# Editing a minibinder against an Actinomycetota oxidoreductase

The starting design is a helical minibinder of 64 residues that lies against an oxidoreductase from Actinomycetota, with its tail reaching among the target's glycine-rich loops.

Target sequence: MSRPVAIVLGAGMGGRAVARALGADHLVIVVDRRVDLAKAAADVVGGEAAMVDLLDIDDVMRFRDDVLARHGRIDAVVHLVGGWQGSKTVDVGALDAWDSIAPGVFVTVRTTTVAFRDALIASGGSYIMVSSTAAAKPTAGNVAYATAKAAAETWVGGLAHSFKDTSARAVVVAVKALVDADMRAAQPDQAFPGYTDTSDLAASIHGIVGGDTANGARRDLTEA

Starting design: MLTDEQKELMKKLEKFIENIDDDDKMFDTAIDLNPKEAERLAEGGTPQLKKYFYIFYNIMYFDY

The two are predicted to dock like this:
Amino acid sequence: MSRPVAIVLGAGMGGRAVARALGADHLVIVVDRRVDLAKAAADVVGGEAAMVDLLDIDDVMRFRDDVLARHGRIDAVVHLVGGWQGSKTVDVGALDAWDSIAPGVFVTVRTTTVAFRDALIASGGSYIMVSSTAAAKPTAGNVAYATAKAAAETWVGGLAHSFKDTSARAVVVAVKALVDADMRAAQPDQAFPGYTDTSDLAASIHGIVGGDTANGARRDLTEA
Amino acid sequence: MLTDEQKELMKKLEKFIENIDDDDKMFDTAIDLNPKEAERLAEGGTPQLKKYFYIFYNIMYFDY
């Protein structure tokens, strides 16, 4: 039996932690436009790095086909691509913020859900989107970000509906913000209230990949 | 050693970091920071400026 394959989209702080956790029992492929960051995350677990234009459905489908040709399976796709930009209120700054962040936060969810759907059905695998508590609780200053996340969550809900009567699952994991041990060490007097440690995010995602969570679930890690 | 623009960025990042435990104050300070411009200025800065930018970036861009 070939080793299960996990694709980690985004090599930031969250993606590094997730790649490390999944690397214990998966071949991990880390995707990021910053190829040096993707390679660094993958190398820790003997995985692979890829640079894929996640805004381009054809490029994502070529990547999917390449992974299937080389490894024969795709068992998890974890979406951690995003970004944040705020505005003073609901003003023209919010329009600029939307233009800046919607591609990474929302469009990349559309392309990757479409591209990987059938492969995940075939494996009984998982699509996991990391979202934000802001999607449910927008403010004037975060309206573009909250809207992009809410749109992406709704799209993942559509993917979950399409998984009905299959073994595949689509799950949303919501956080307020992430913190790791290095950040805590650098700011030892700060409490980081409501933040999710990246090790806890990674453990939650590993459990979902292992099948501990129902298709269509939304896990808010601030309520754990 | 830092340019005037980099010194201004450092002050803004310090104010952000001072307030990471208070969501409203933290977001108020974050709005005054343009992420792409801050990244550009931090790339040419001291190790301390880069470290402060890293904290801001990871908190506000945790989805990467």

Binder helix 2 rests on target W84, S87 and K88, while helix 4 meets target M13, M183, Q187 and Y195. The loop after helix 1 lies along target Q190 to P193, and the tail, Y61 to Y64, hydrogen-bonds to the target's backbone. However plausible they look, all structures and binding effects here are computed, not measured.

Edits always name binder residues, and each design is compared with the baseline, the best design so far.

## Design 1

What happens when helix 4 takes Y54R/M60V?

Prediction: The modelled interface is essentially unchanged, and the baseline stays. Binder R54 loses the tyrosine's hydrogen bond to target R16, suggesting that this bond is dispensable. The smaller V60 still lies against target W84, so a short hydrophobic side chain seems to serve there.

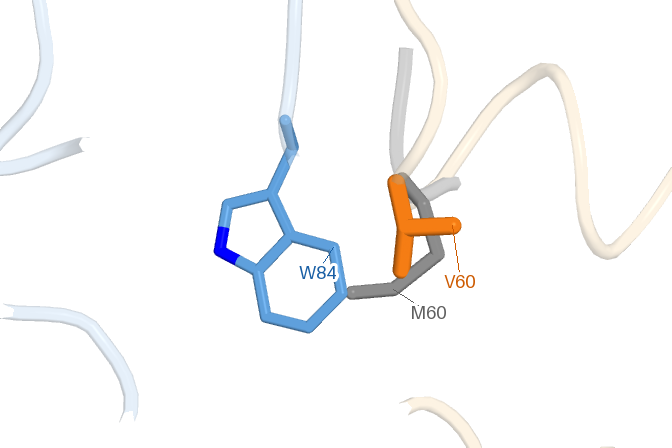
M60V beside target W84, with the old side chain in gray, the new one in orange and the target in blue. In every panel, a dashed line is a polar contact in that particular model; some don't hold up in repeat predictions, and the text doesn't count them.

## Design 2

How does I17Q/E18D/Y54W fare?

Prediction: The modelled interface holds level, so the edits are dropped. In helix 1, Q17 hydrogen-bonds to target Q187 where isoleucine packed, and D18 loses a faint contact with target Q190. Binder W54 leaves target R16 to lie on D182 and M183, an exchange that brings no net gain in this combination.

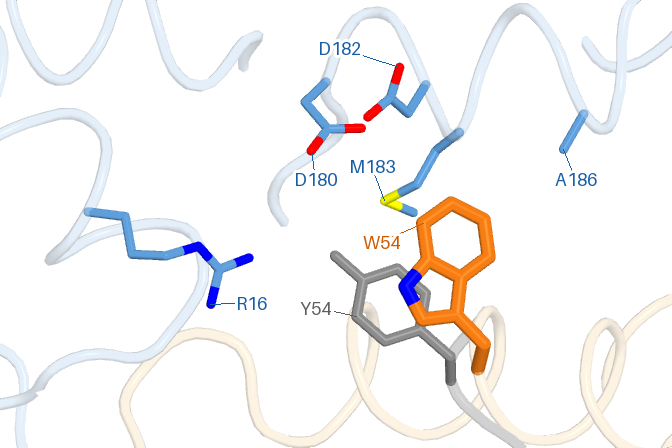
Y54W among target R16, D182, M183 and A186.

## Design 3

What should we expect from I20L/D21G/Y57K?

Prediction: The modelled interface is neither better nor worse, and the baseline stands. In the binder's loop, L20 keeps target Q190 and F192 but loses Q187, while G21 gives up the aspartate's hydrogen bonds to the target backbone. On helix 4, K57 brings a positive charge near target R34. The binder shifts and finds other contacts, which may offset these costs.

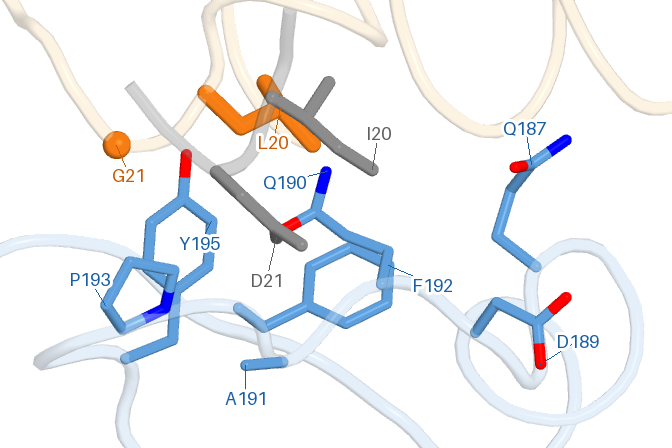
I20L/D21G beside target Q187, Q190, F192 and P193.

## Design 4

Where does I31A/Y54F/I59T take us?

Prediction: The modelled interface improves greatly, and this design becomes the baseline. On helix 4, T59 stays against target Y195 and adds a hydrogen bond that isoleucine's side chain cannot make. Binder F54 trades the bond to target R16 for packing along D182, M183 and A186. On helix 2, A31 settles against target G86 and G141 instead of S87 and K88. Binder I20 also gains contacts with target K176, P193 and Y195.

A small side chain facing glycines and a hydroxyl facing tyrosine both make chemical sense, but no single edit can take the credit.

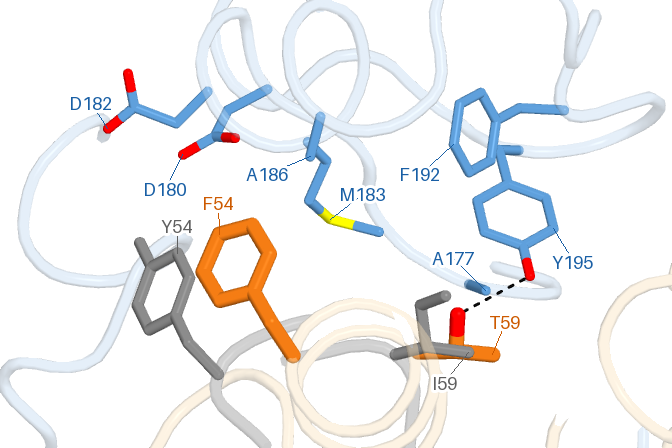
I59T/Y54F with target D182, M183, A186 and Y195.

## Design 5

What does A30I/F62Y do?

Prediction: The modelled interface deteriorates sharply, and the edits are discarded. The binder can no longer be placed reliably. In the baseline, its A30 sits against target W84 and its F62 against target V175 and L178. Extra bulk on helix 2 or a hydroxyl in that nonpolar patch could each spoil the fit.

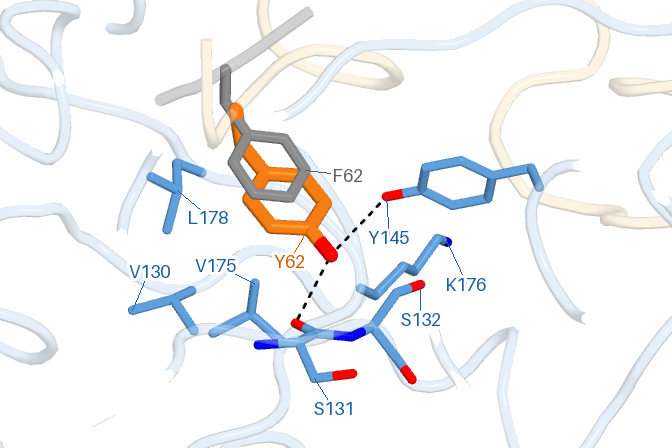
F62Y amid target S132, Y145, V175 and L178.

## Design 6

How about D24N/D28S/P35N?

Prediction: There is a large deterioration in the modelled interface, so the baseline stays. No dependable bound arrangement emerges. Before the edits, binder D24 and D28 on helix 2 lie by target T139, and P35 on helix 3 touches target W84. Removing two charges and a rigid proline might disturb how these helices sit, but the cause is unresolved.

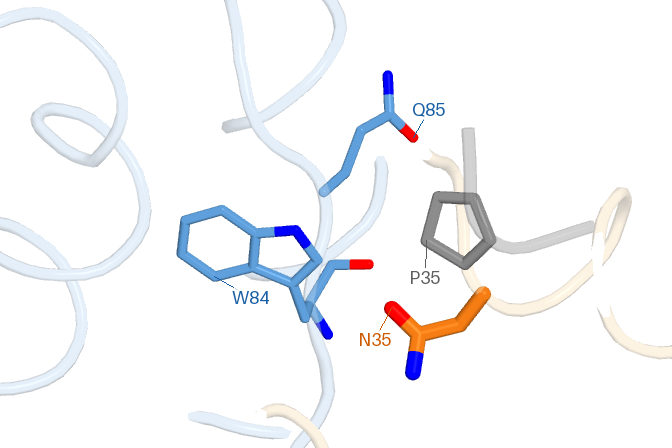
P35N near target W84 and Q85.

## Design 7

Which way does F27Q/I55V/D63V go?

Prediction: The modelled interface deteriorates severely, and nothing is kept. Binder F27 fits among target W84, A134, N142 and Y145, whereas Q27 retains only N142 and hydrogen-bonds to T139. Binder V55 moves from target M183 and F192 to Q187. In the tail, V63 still touches target L80 and V81 but carries no charge. Lost aromatic packing and the missing carboxylate are both reasonable suspects, and binder I20 also sheds its recently gained contacts.

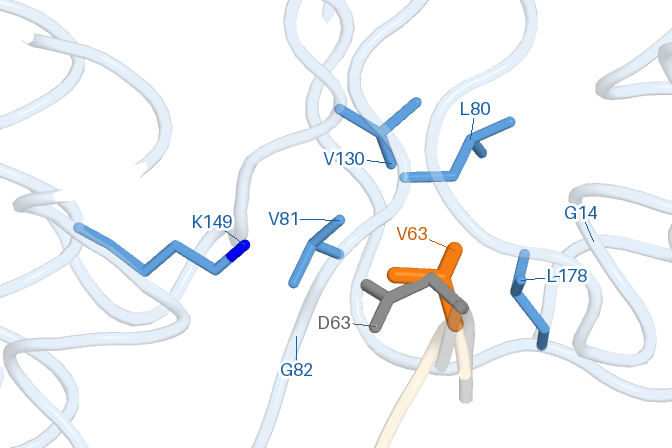
D63V with target L80, V81, G82 and K149.

## Design 8

What follows from D21E/F54H/I55V?

Prediction: The modelled interface stays about even, leaving the baseline in place. The longer E21 reaches target P193, H54 has no lasting partner, and V55 again turns to target Q187. The packing of binder F54 disappears at no net cost, so it may matter less than it appears to.

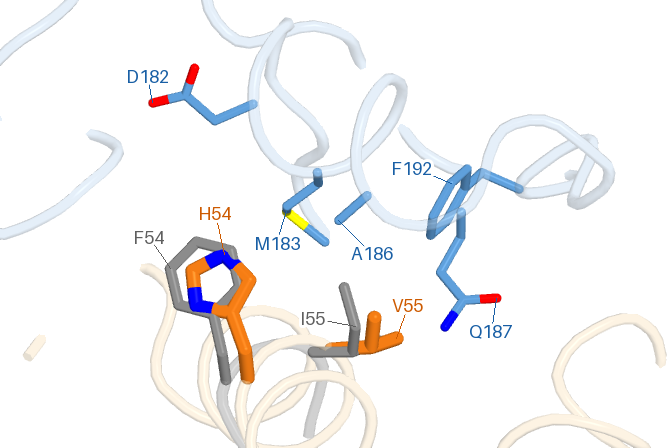
I55V/F54H facing target D182, M183, Q187 and F192.

## Design 9

What would you expect of D28I/F54Y/N58I?

Prediction: A steep deterioration of the modelled interface rules these edits out, and the binder's position becomes uncertain. In the baseline, binder D28 grazes target T139 and G141, F54 lies along target D182, M183 and A186, and N58 sits against target M13 and M183. The starting design accommodates Y54, so suspicion leans toward the branched isoleucines, though neither is tested alone.

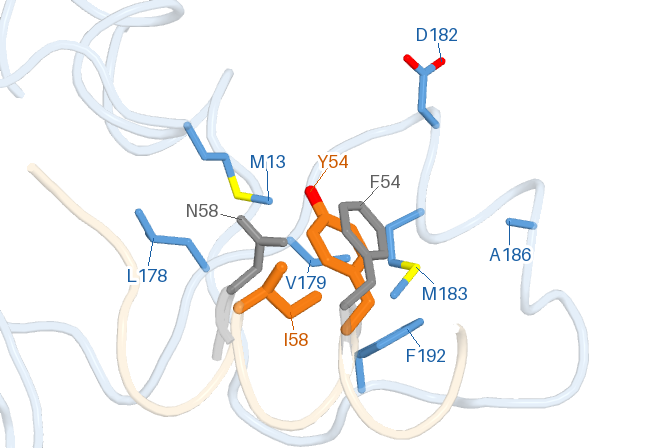
N58I/F54Y near target M13, D182, M183 and A186.

## Design 10

What comes of I55V/Y64R?

Prediction: The modelled interface improves, and both edits join the baseline. Binder V55 keeps target F192 and swaps M183 for Q187, which binder I17 and Y52 now touch too. At the tail's tip, R64 loses the tyrosine's hydrogen bonds to target G12, R33 and R34, and only skims target D32, L37 and G82. Closer packing around target Q187 may help, but I55V also appears in designs 7 and 8, so the contacts do not fully explain the gain.

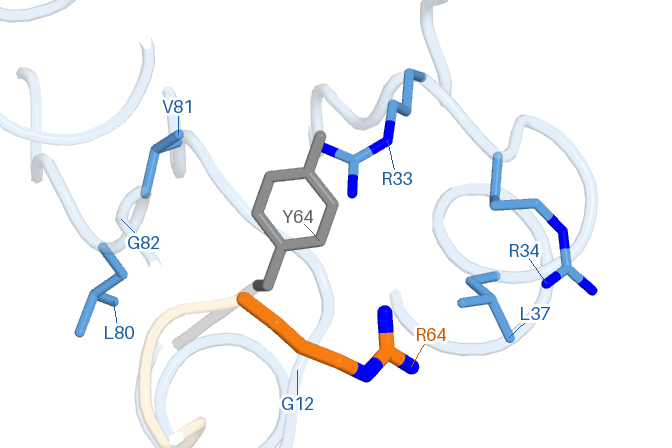
Y64R among target G12, R33, R34, L37 and G82.

## Design 11

How does F27Y/P35L/R64E compare?

Prediction: The result is an improved modelled interface, and all three edits are carried forward. Binder Y27 keeps an aromatic ring against target W84, A134 and N142, though it loses Y145. Position 35 has no stable contact before or after. Binder E64 restores backbone hydrogen bonds to target G12 and R34 and rests on G83. An acid may suit this arginine-bearing loop better than another arginine does, although its share of the gain is unknown.

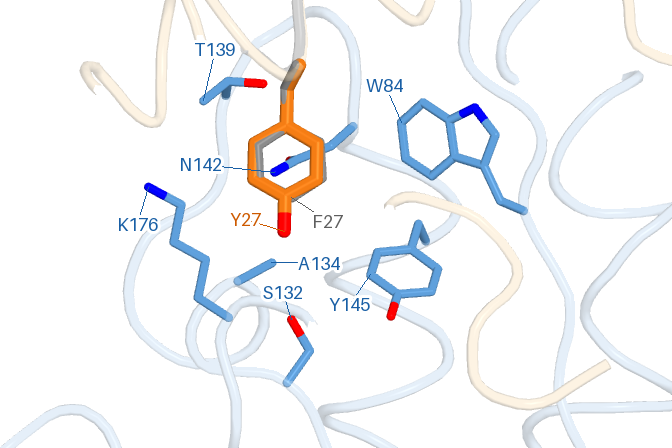
F27Y surrounded by target W84, A134, N142 and Y145.

## Design 12

What is the effect of D24E/K36E/F56Y?

Prediction: Little changes in the modelled interface, and the baseline is retained. Binder E24 touches target T139 just as aspartate does, E36 remains out of contact, and Y56 on helix 4 merely brushes target W84.

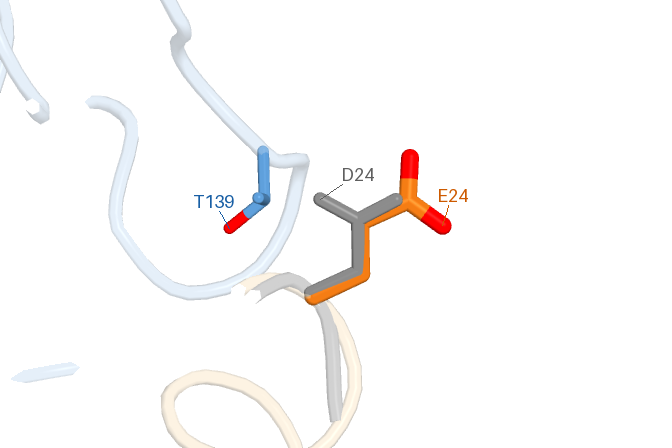
D24E next to target T139.

## Design 13

And what of N34D/K36E/G44S?

Prediction: The modelled interface holds steady, so these edits are left behind. All three lie in or just before binder helix 3, and none engages the target in either form, which probably explains the indifference.

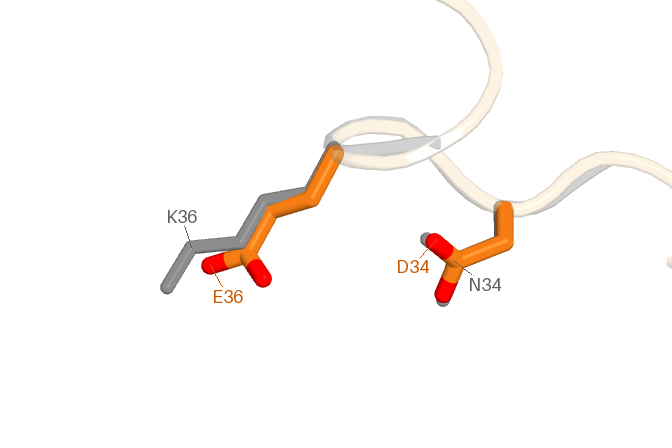
N34D/K36E, with no target residue close enough to be drawn.

## Design 14

What happens with A31V/V55I?

Prediction: The modelled interface comes out much the same, and the baseline remains. Binder V31 keeps target G86 and S87 and adds G141. Binder I55 regains target M183, while I17 and Y52 lose their packing against target Q187. Both positions seem to accept a little more bulk, unless opposing effects cancel.

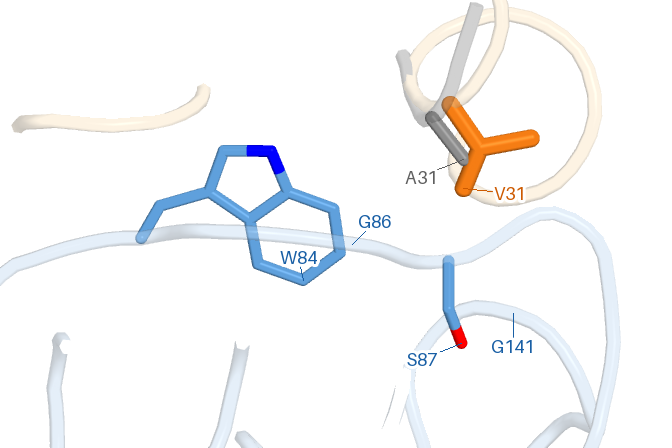
A31V beside target W84, G86, S87 and G141.

## Design 15

Where does A30S/Y61E lead?

Prediction: The modelled interface deteriorates, and the pair is rejected. Binder S30, like alanine, hardly reaches target W84. In the tail, E61 preserves both the contact with target W84 and the hydrogen bond to its backbone. However, binder A31 comes away from target G86 and S87, and E64 from target G83. More polar side chains beside the tryptophan may seat the binder less snugly on this loop.

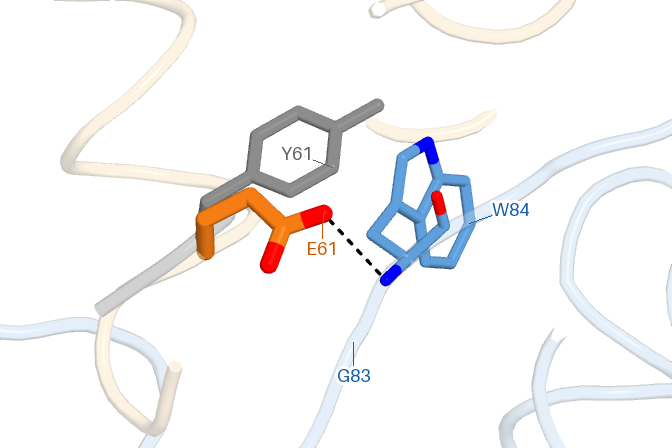
Y61E against target G83 and W84.

## Design 16

How does Y27W/A31I/M60D turn out?

Prediction: The modelled interface deteriorates drastically, so the baseline is untouched. No trustworthy placement remains. In the baseline, binder Y27 and M60 both lean on target W84, with A31 on neighbouring target G86 and S87. Putting a charge against the tryptophan is a plausible cost, since nonpolar V60 is tolerated in design 1. The larger W27 and I31 may also crowd the loop.

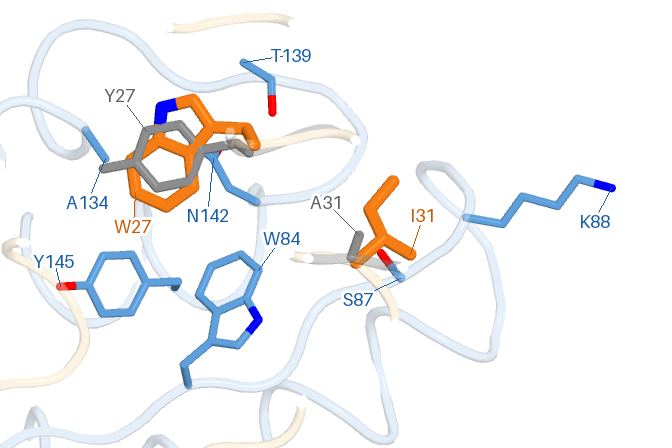
Y27W/A31I with target W84, S87, K88 and N142.

## Design 17

What do we get from D21G/F54L/E64L?

Prediction: The modelled interface is on a par with the baseline, which is kept. Binder G21 remains marginal to target K176 and P193, and L54 holds only target D182. Binder L64 loses the bond to target G12 but keeps its backbone bond to R34 and its contact with G83, so a negative charge at the tip appears optional.

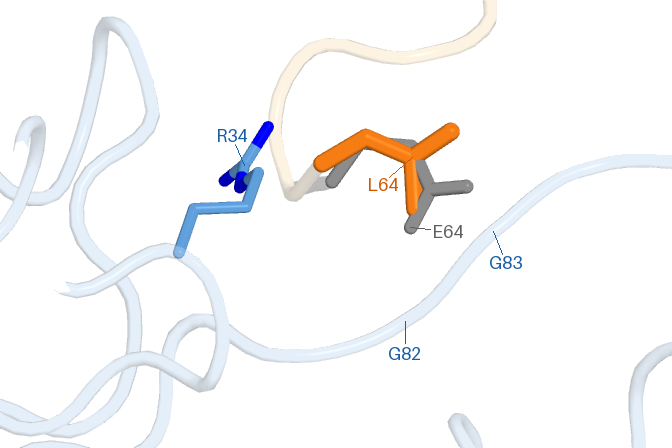
E64L near target R34, G82 and G83.

## What this target wants

The best overall is design 11, whose modelled interface is confidently predicted and greatly improved over the start. It carries F27Y/I31A/P35L/Y54F/I55V/I59T/Y64E.

Final design: MLTDEQKELMKKLEKFIENIDDDDKMYDTAADLNLKEAERLAEGGTPQLKKYFFVFYNTMYFDE

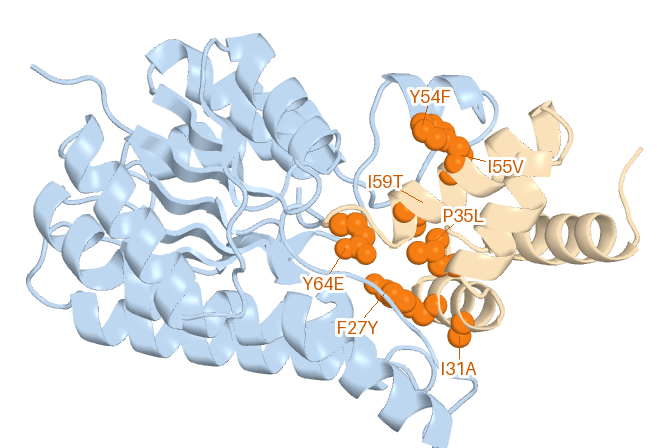
The whole final complex, with the target in pale blue, the binder in pale orange and side chains that differ from the start as orange spheres.

Because the edits come in groups, each positional preference is an inference. The predictions favor surrounding target W84 with aromatic or nonpolar side chains: phenylalanine or tyrosine at binder position 27, methionine or valine at 60, and tyrosine at 61. Nearby, they favor alanine at 30 and alanine or valine at 31.

Across the site, they favor binder T59 bonding to target Y195, with aliphatic residues at 20 and 55 against target F192 and binder N58 beside target M13 and M183. The tail is best left with F62 on the target's nonpolar V175 and L178 and with D63 paired to target K149. Binder positions 21, 54 and 64 accept varied side chains, and the edits tried at 34, 36 and 44 make little difference.

The predictions disfavor combinations that put acids at binder 60 or 61, remove or enlarge the ring at 27, alter N58, F62 or D63, or strip the acids from 24 and 28.